# Designing a nanobody against an AP2-like integrase domain

The target was an AP2-like integrase N-terminal domain-containing protein from Phytohabitans.

Target sequence: MARLAKLVEQANLISHEPIPGTPGVLVQVQLHHDRDRGWWEVTARETRGDRRKTQQRYQSEQEAQEVLGRVYALYEGQGRWEVQNYRER

Starting nanobody, numbered sequentially along the chain: QVQLVETGGGLVQPGGSLRLSCTASGFTVDTDWLTWYRQAPGKQRELVAVILGASGYTNYTDSVRGRFTISRDNTKNMVYLQMNSLKPEDTAVYYCNVVLGPSWGQGTQVTVSS

The two are predicted to dock like this:
Amino acid sequence: MARLAKLVEQANLISHEPIPGTPGVLVQVQLHHDRDRGWWEVTARETRGDRRKTQQRYQSEQEAQEVLGRVYALYEGQGRWEVQNYRER
Amino acid sequence: QVQLVETGGGLVQPGGSLRLSCTASGFTVDTDWLTWYRQAPGKQRELVAVILGASGYTNYTDSVRGRFTISRDNTKNMVYLQMNSLKPEDTAVYYCNVVLGPSWGQGTQVTVSS
């Protein structure tokens, strides 16, 4: 069965220094909630280069949100995060 | 399971240098987001440096910029933190982690004192 996890939050890091011919988004982070399996999953990927992902699952939203905060802090001063929430859809 | 072990800490005089190493197992360092954090006595853990995935993008907290360099060696599956021009305020336990990791290792102690 394909994943049934619901996208809860997505954040895009918008570069302060655009590079012509490339996306202005440097990094995308997503939080999914898999209601049936009971986990929360954070996925982070660079939008340039080989575009590999890193992923981790957590037993609570609180743990996942703490990790999101760590990711957001990595780029302080390098761009701005644009965050969208999908929890109430 | 991802595991990271920090080594290379020690006692050094102000102005000295140290290189910290982080040995990874259960994953390869060329595809993950690797960080160094530090925690001084009585303080919260703070970000020091990051190296990202395949791009190799690096960033540093302002207090170490220009003095510390994060790097990795994919052939040895290791991440390094080269620390130059060390100051007493750099005294801390240093931790290596993947950015999404839920837990911390024991770290390696760096003490800068005359």

All structures and binding outcomes here were predicted from models, and none was measured.

Variant 1. Introducing S55T and L100E was predicted to weaken binding relative to the starting design, the initial template. In CDR2, S55 had hydrogen-bonded to target E46. In CDR3, L100 had nestled against target V42, T54, Q55 and Q56, its backbone hydrogen-bonding to Y58. The variant could not be placed reliably, perhaps because glutamate brought charge into a site suited to a hydrophobic side chain.

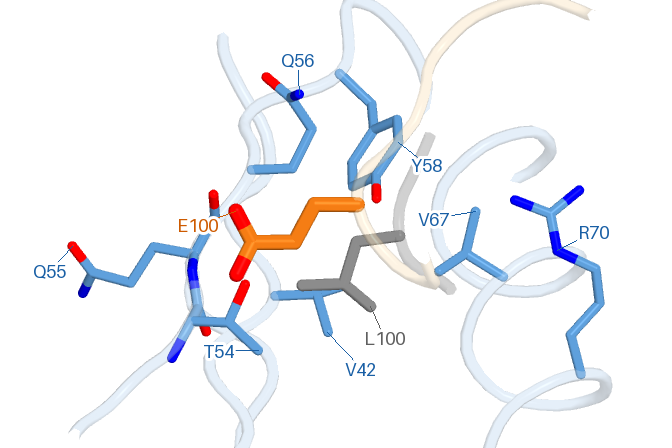
L100E overlaid on the template's pose near target V42, T54 and Y58, with the old side chain gray, the new one orange and target residues blue. Here and below, any dashes link polar atoms that lie close in one sampled model; some don't hold up in repeat predictions, and the text doesn't count them.

Variant 2. Engineered into the template, W33L and L100F loosened predicted binding. The broad ring of W33, in CDR1, had covered target V27, A44, R45, E46, T54 and Y75. Both replacements were hydrophobic, yet no dependable pose emerged, suggesting that shape mattered at one or both sites.

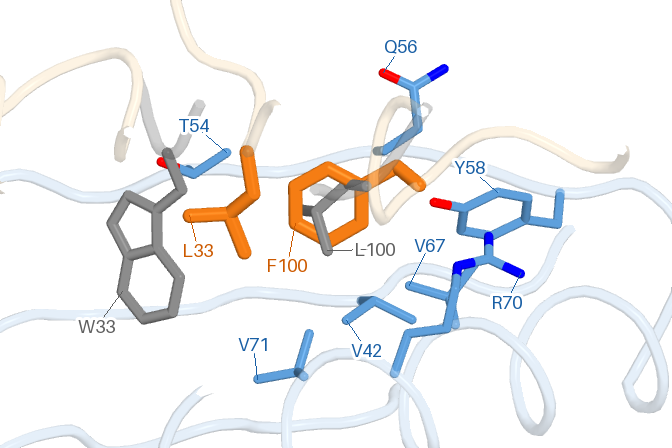
L100F and W33L, with target V42, T54, Y58 and V71.

Variant 3. W33F with Y57A probably made a worse binder. Y57, in CDR2, had rested against target Y75. Phenylalanine kept an aromatic ring at binder position 33, whereas alanine removed the ring at 57. The pose was uncertain, and the two effects could not be separated.

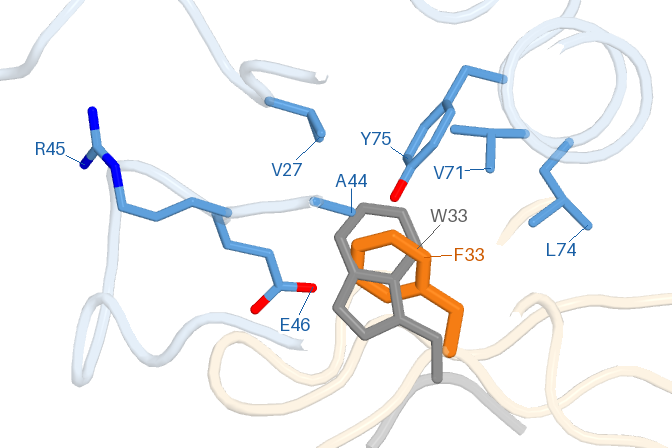
W33F, with target V27, A44, L74 and Y75.

Variant 4. The T31D and V50I pair was computed to be affinity-neutral. In CDR1, aspartate turned a simple contact with target R52 into a salt bridge, while in CDR2 isoleucine leaned on target L74 as valine had. Salt bridges near solvent often barely repay the cost of shedding water, which may explain the result. The template was retained.

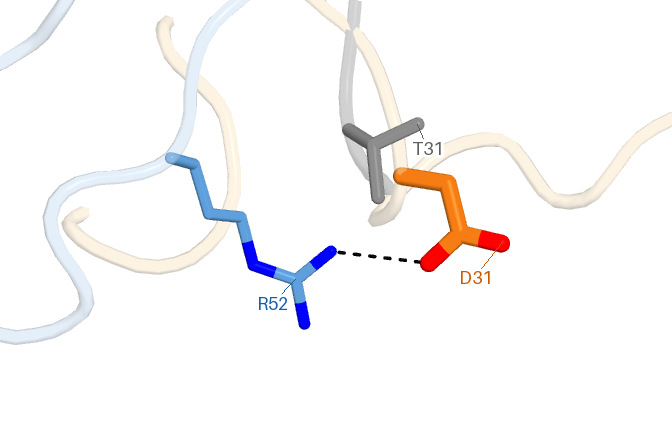
T31D beside target R52.

Variant 5. Applied to the template, W33S and S55K disfavored binding in the model. Serine could offer little of the surface that W33 had spread across the target's strands. Lysine might have paired with target E46, but it was far longer than the serine bonded there. No trustworthy pose was found.

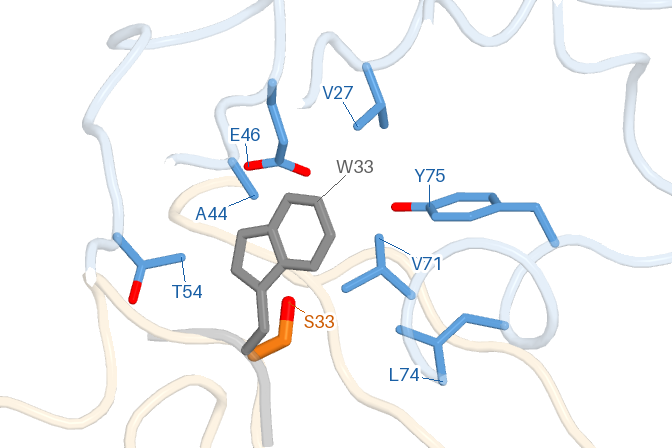
W33S overlaid on the template's pose, with target V27, A44 and Y75.

Variant 6. Carrying V99K and L100I, the binder was predicted to be impaired. V99, in CDR3, had touched target L74, a nonpolar partner ill suited to a charge. Isoleucine kept the size of L100 but branched closer to the backbone. Either change could have caused the unresolved pose.

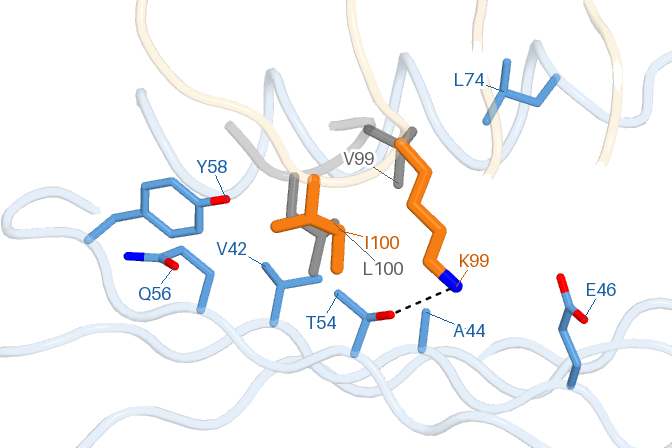
L100I and V99K, with target V42, Y58 and L74.

Variant 7. With L52V and L100D introduced, binding was expected to weaken. L52, in CDR2, had contacted target Y75, and valine shortened its reach. Aspartate put a carboxylate where leucine had met target V42. The binding geometry was uncertain, plausibly because both edits reduced hydrophobic contact.

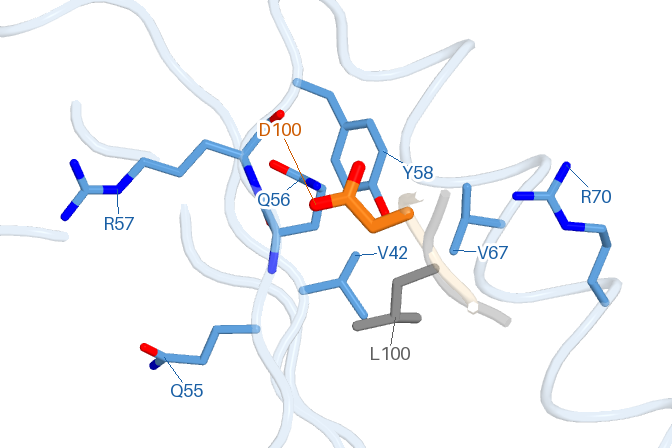
L100D overlaid on the template's pose, with target V42, Q56 and Y58.

Variant 8. Engineering in V99F and L100I loosened modelled binding and left no convincing pose. Phenylalanine was nonpolar, like its would-be partner, target L74, but much bulkier than valine. Because variant 6 also contained L100I, that shared edit could have accounted for both losses.

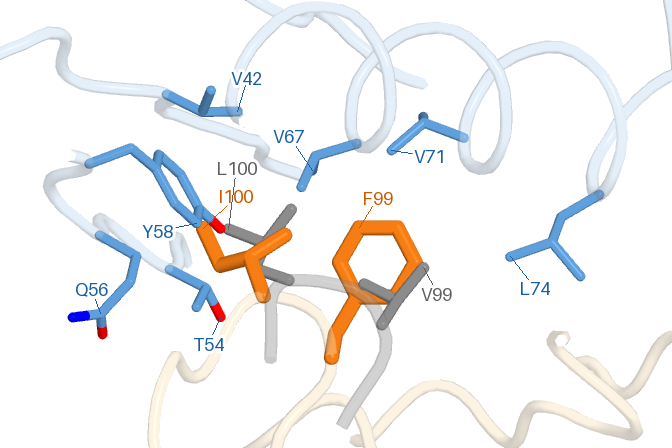
L100I and V99F, with target V42, V67, V71 and L74.

Variant 9. G53N with S55I was probably a change for the worse. G53, in CDR2, had only grazed target E46, while S55 had bonded to it through both backbone and side chain. Isoleucine lacked the hydroxyl, and asparagine may have restricted the loop. The model settled on no clear arrangement.

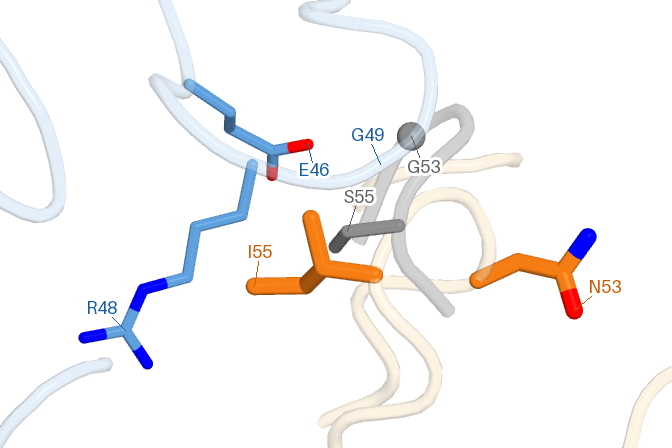
S55I and G53N, with target E46, R48 and G49.

Variant 10. The W33L and S55I combination was computed to reduce affinity. It removed both the ring lying over target V27 and A44 and the hydroxyl bonded to target E46, and the pose was again unreliable. Each edit had appeared in an earlier losing pair, but neither had been tested alone.

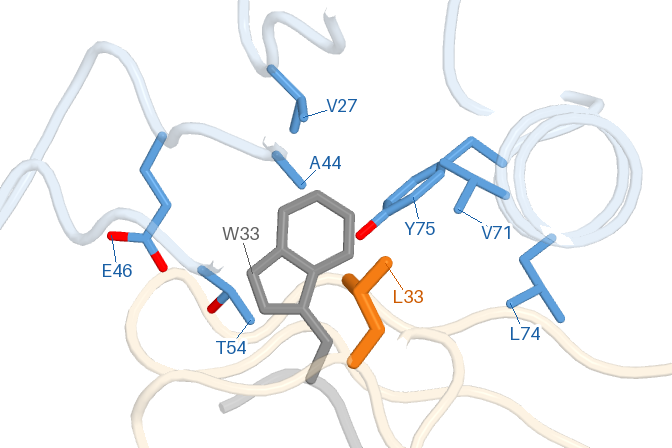
W33L, with target V27, A44, E46 and Y75.

Variant 11. Applied together, T31V and Y57G disfavored predicted binding. Valine preserved the shape of the threonine beside target R52, while glycine stripped away the ring beside target Y75. No pose was well supported. Since binder position 31 had tolerated aspartate, losing the ring seemed the likelier cause.

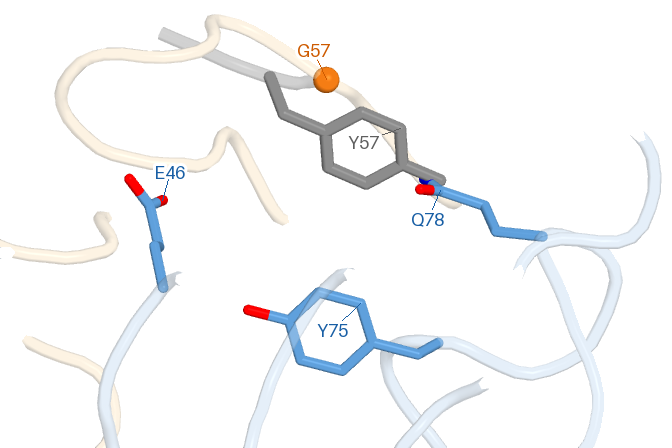
Y57G, with target E46, Y75 and Q78.

Variant 12. Carrying L52S and L100G, the binder was impaired in the prediction and had no settled placement. One leucine had met target Y75, and the other had reached target V42 and T54. Glycine could in principle still make the backbone bond to target Y58, but had no side chain to fill the site.

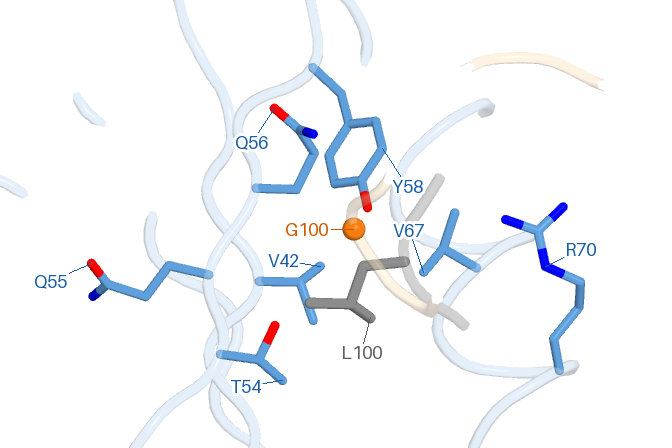
L100G overlaid on the template's pose, with target V42, T54 and Y58.

Variant 13. Introducing L52S and Y57S was predicted to weaken binding. Both original side chains had pressed against target Y75, and two small polar serines probably left much of that ring uncovered, although the pose was too uncertain to confirm it.

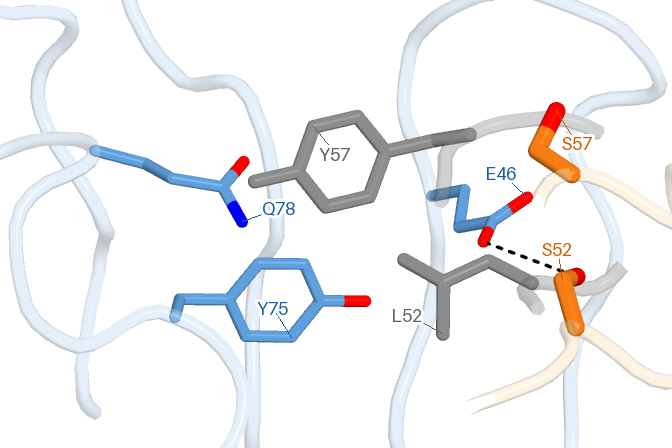
L52S and Y57S, with target E46, Y75 and Q78.

Variant 14. Built into the template, V50L and L100K loosened computed binding, with no credible pose. Leucine was a conservative replacement beside target L74, where isoleucine had been tolerated. Suspicion therefore fell more on the lysine, which brought charge to the site bordered by target V42.

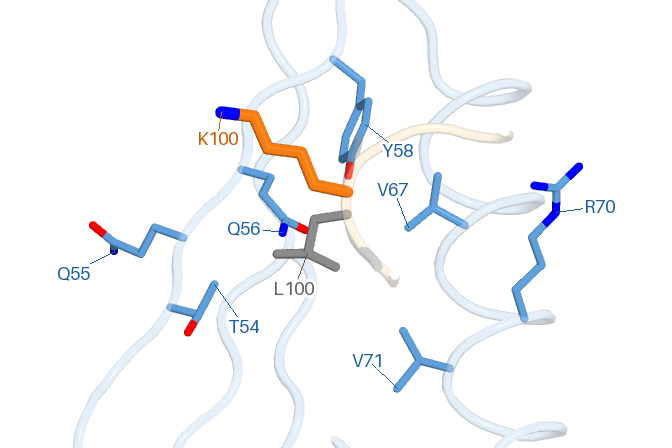
L100K, with target T54, Q56, Y58 and R70.

Variant 15. A54V with P102L probably made a better binder. In CDR2, valine touched target D50 just as alanine had. In CDR3, proline had only brushed target Q56, whereas leucine lay against target Y58 and the helix residues E63 and V67. This added nonpolar contact was the likelier source of the gain, though the edits were not separated. The variant became the template.

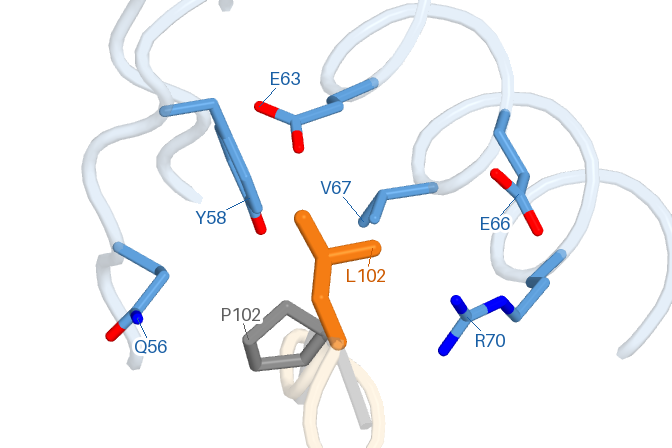
P102L, with target Y58, E63, E66 and V67.

Variant 16. The V54Y and G101N pair was computed to enhance affinity. Y54 kept the contact with target D50, added a backbone hydrogen bond to it and reached target R52. N101, in CDR3, retained glycine's backbone bond to target R70. Elsewhere, binder W33, V99 and L102 picked up contacts with target Y75, R70 and E66, respectively, suggesting a closer overall fit. Both edits were carried forward.

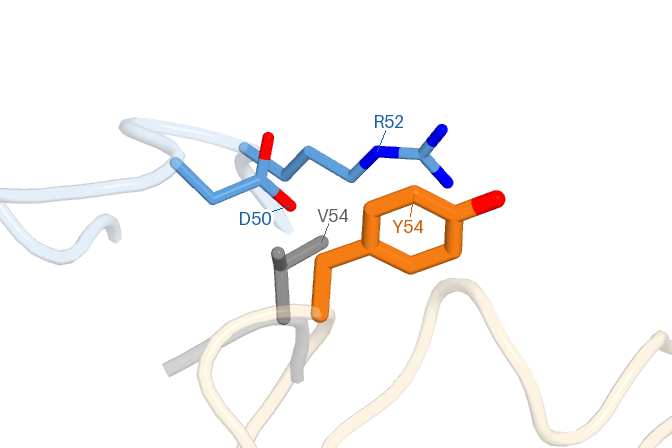
V54Y, with target D50 and R52.

Variant 17. Applied to the new template, W33F and G53P favored binding in the model. W33 had been touching target A44, R45, T54, L74 and Y75. F33 kept the first three, gave up the two helix residues and gained target V27. P53 made only glancing contact with target E46 and R52, but may have stiffened CDR2. Binder V50 now reached target Y75, and binder Y54 gained a backbone bond to target E46 and a contact with R48.

This variant became the template. W33F had also been present in the losing variant 3, so either Y57A had caused that loss or phenylalanine needed the reshaped surroundings.

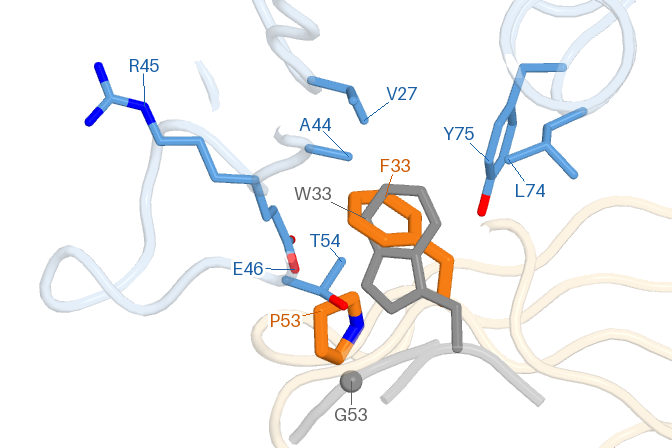
W33F and G53P, with target V27, A44, E46, T54 and Y75.

Variant 18. Carrying L34M and Y54V, the binder was essentially unchanged in predicted binding. Position 34, in CDR1, made no lasting target contact with either residue. Valine gave up tyrosine's contacts with target R48 and G49, but kept the backbone bond to E46 and touched R52. Binder D32 and R65 also gained contacts with target T54 and Q78, respectively. The template stood.

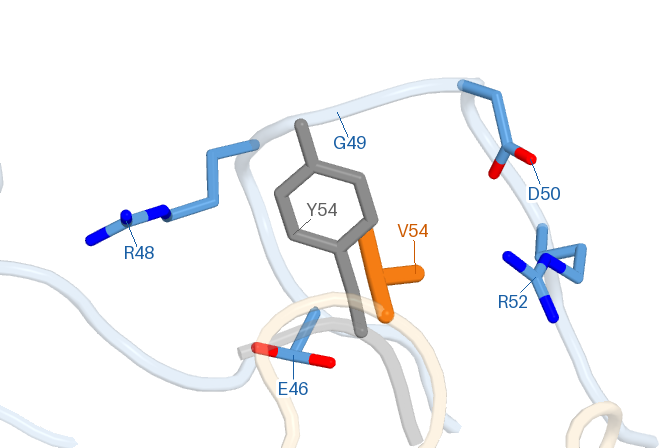
Y54V, with target E46, R48, G49 and R52.

Variant 19. With T28N and Y54V introduced, binding was expected to stay about the same. Neither residue at CDR1 position 28 engaged the target steadily. V54 again lost target R48 and G49 and kept the bond to E46, this time touching D50. The two neutral results suggested that the tyrosine ring was dispensable in this template, which was retained.

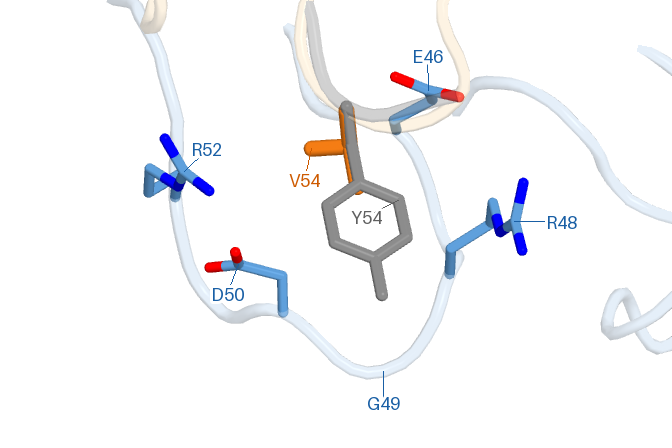
Y54V, with target E46, R48, G49 and D50.

The best design was variant 17, which differed from the start by W33F, G53P, A54Y, G101N and P102L. It was predicted to bind far better than the starting nanobody, with moderate confidence in the modelled interface.

Final sequence: QVQLVETGGGLVQPGGSLRLSCTASGFTVDTDFLTWYRQAPGKQRELVAVILPYSGYTNYTDSVRGRFTISRDNTKNMVYLQMNSLKPEDTAVYYCNVVLNLSWGQGTQVTVSS

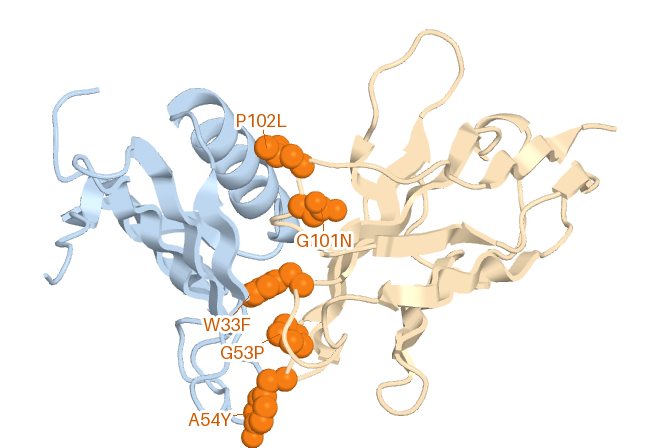
The whole final complex, with the target pale blue, the binder pale orange and the side chains that differ from the start as orange spheres.

The predictions favored a hydrophobic core gripping the target's strands and helix. On the strands, this meant an aromatic residue at binder position 33, over target V27 and A44, and leucine at binder position 100, beside target V42 and T54. Along the helix, binder L47, V50 and V99 covered target L74, binder L52 and Y57 met target Y75, and binder L102 extended the contact to target V67 and nearby Y58.

Polar contacts framed that core. Binder S55 and the backbone at position 54 bonded to target E46, binder D30 and D32 engaged target R52 and T54, and the backbone at binder positions 100 and 101 bonded to target Y58 and R70. The best design also had proline at 53, while position 54 accepted tyrosine or valine.

The predictions argued against replacing binder L100, S55 or V99, shrinking L52 or Y57, or putting a non-aromatic residue at 33. An extra salt bridge from position 31 brought no evident gain. Because every variant carried two edits, these preferences remained inferences about the individual positions.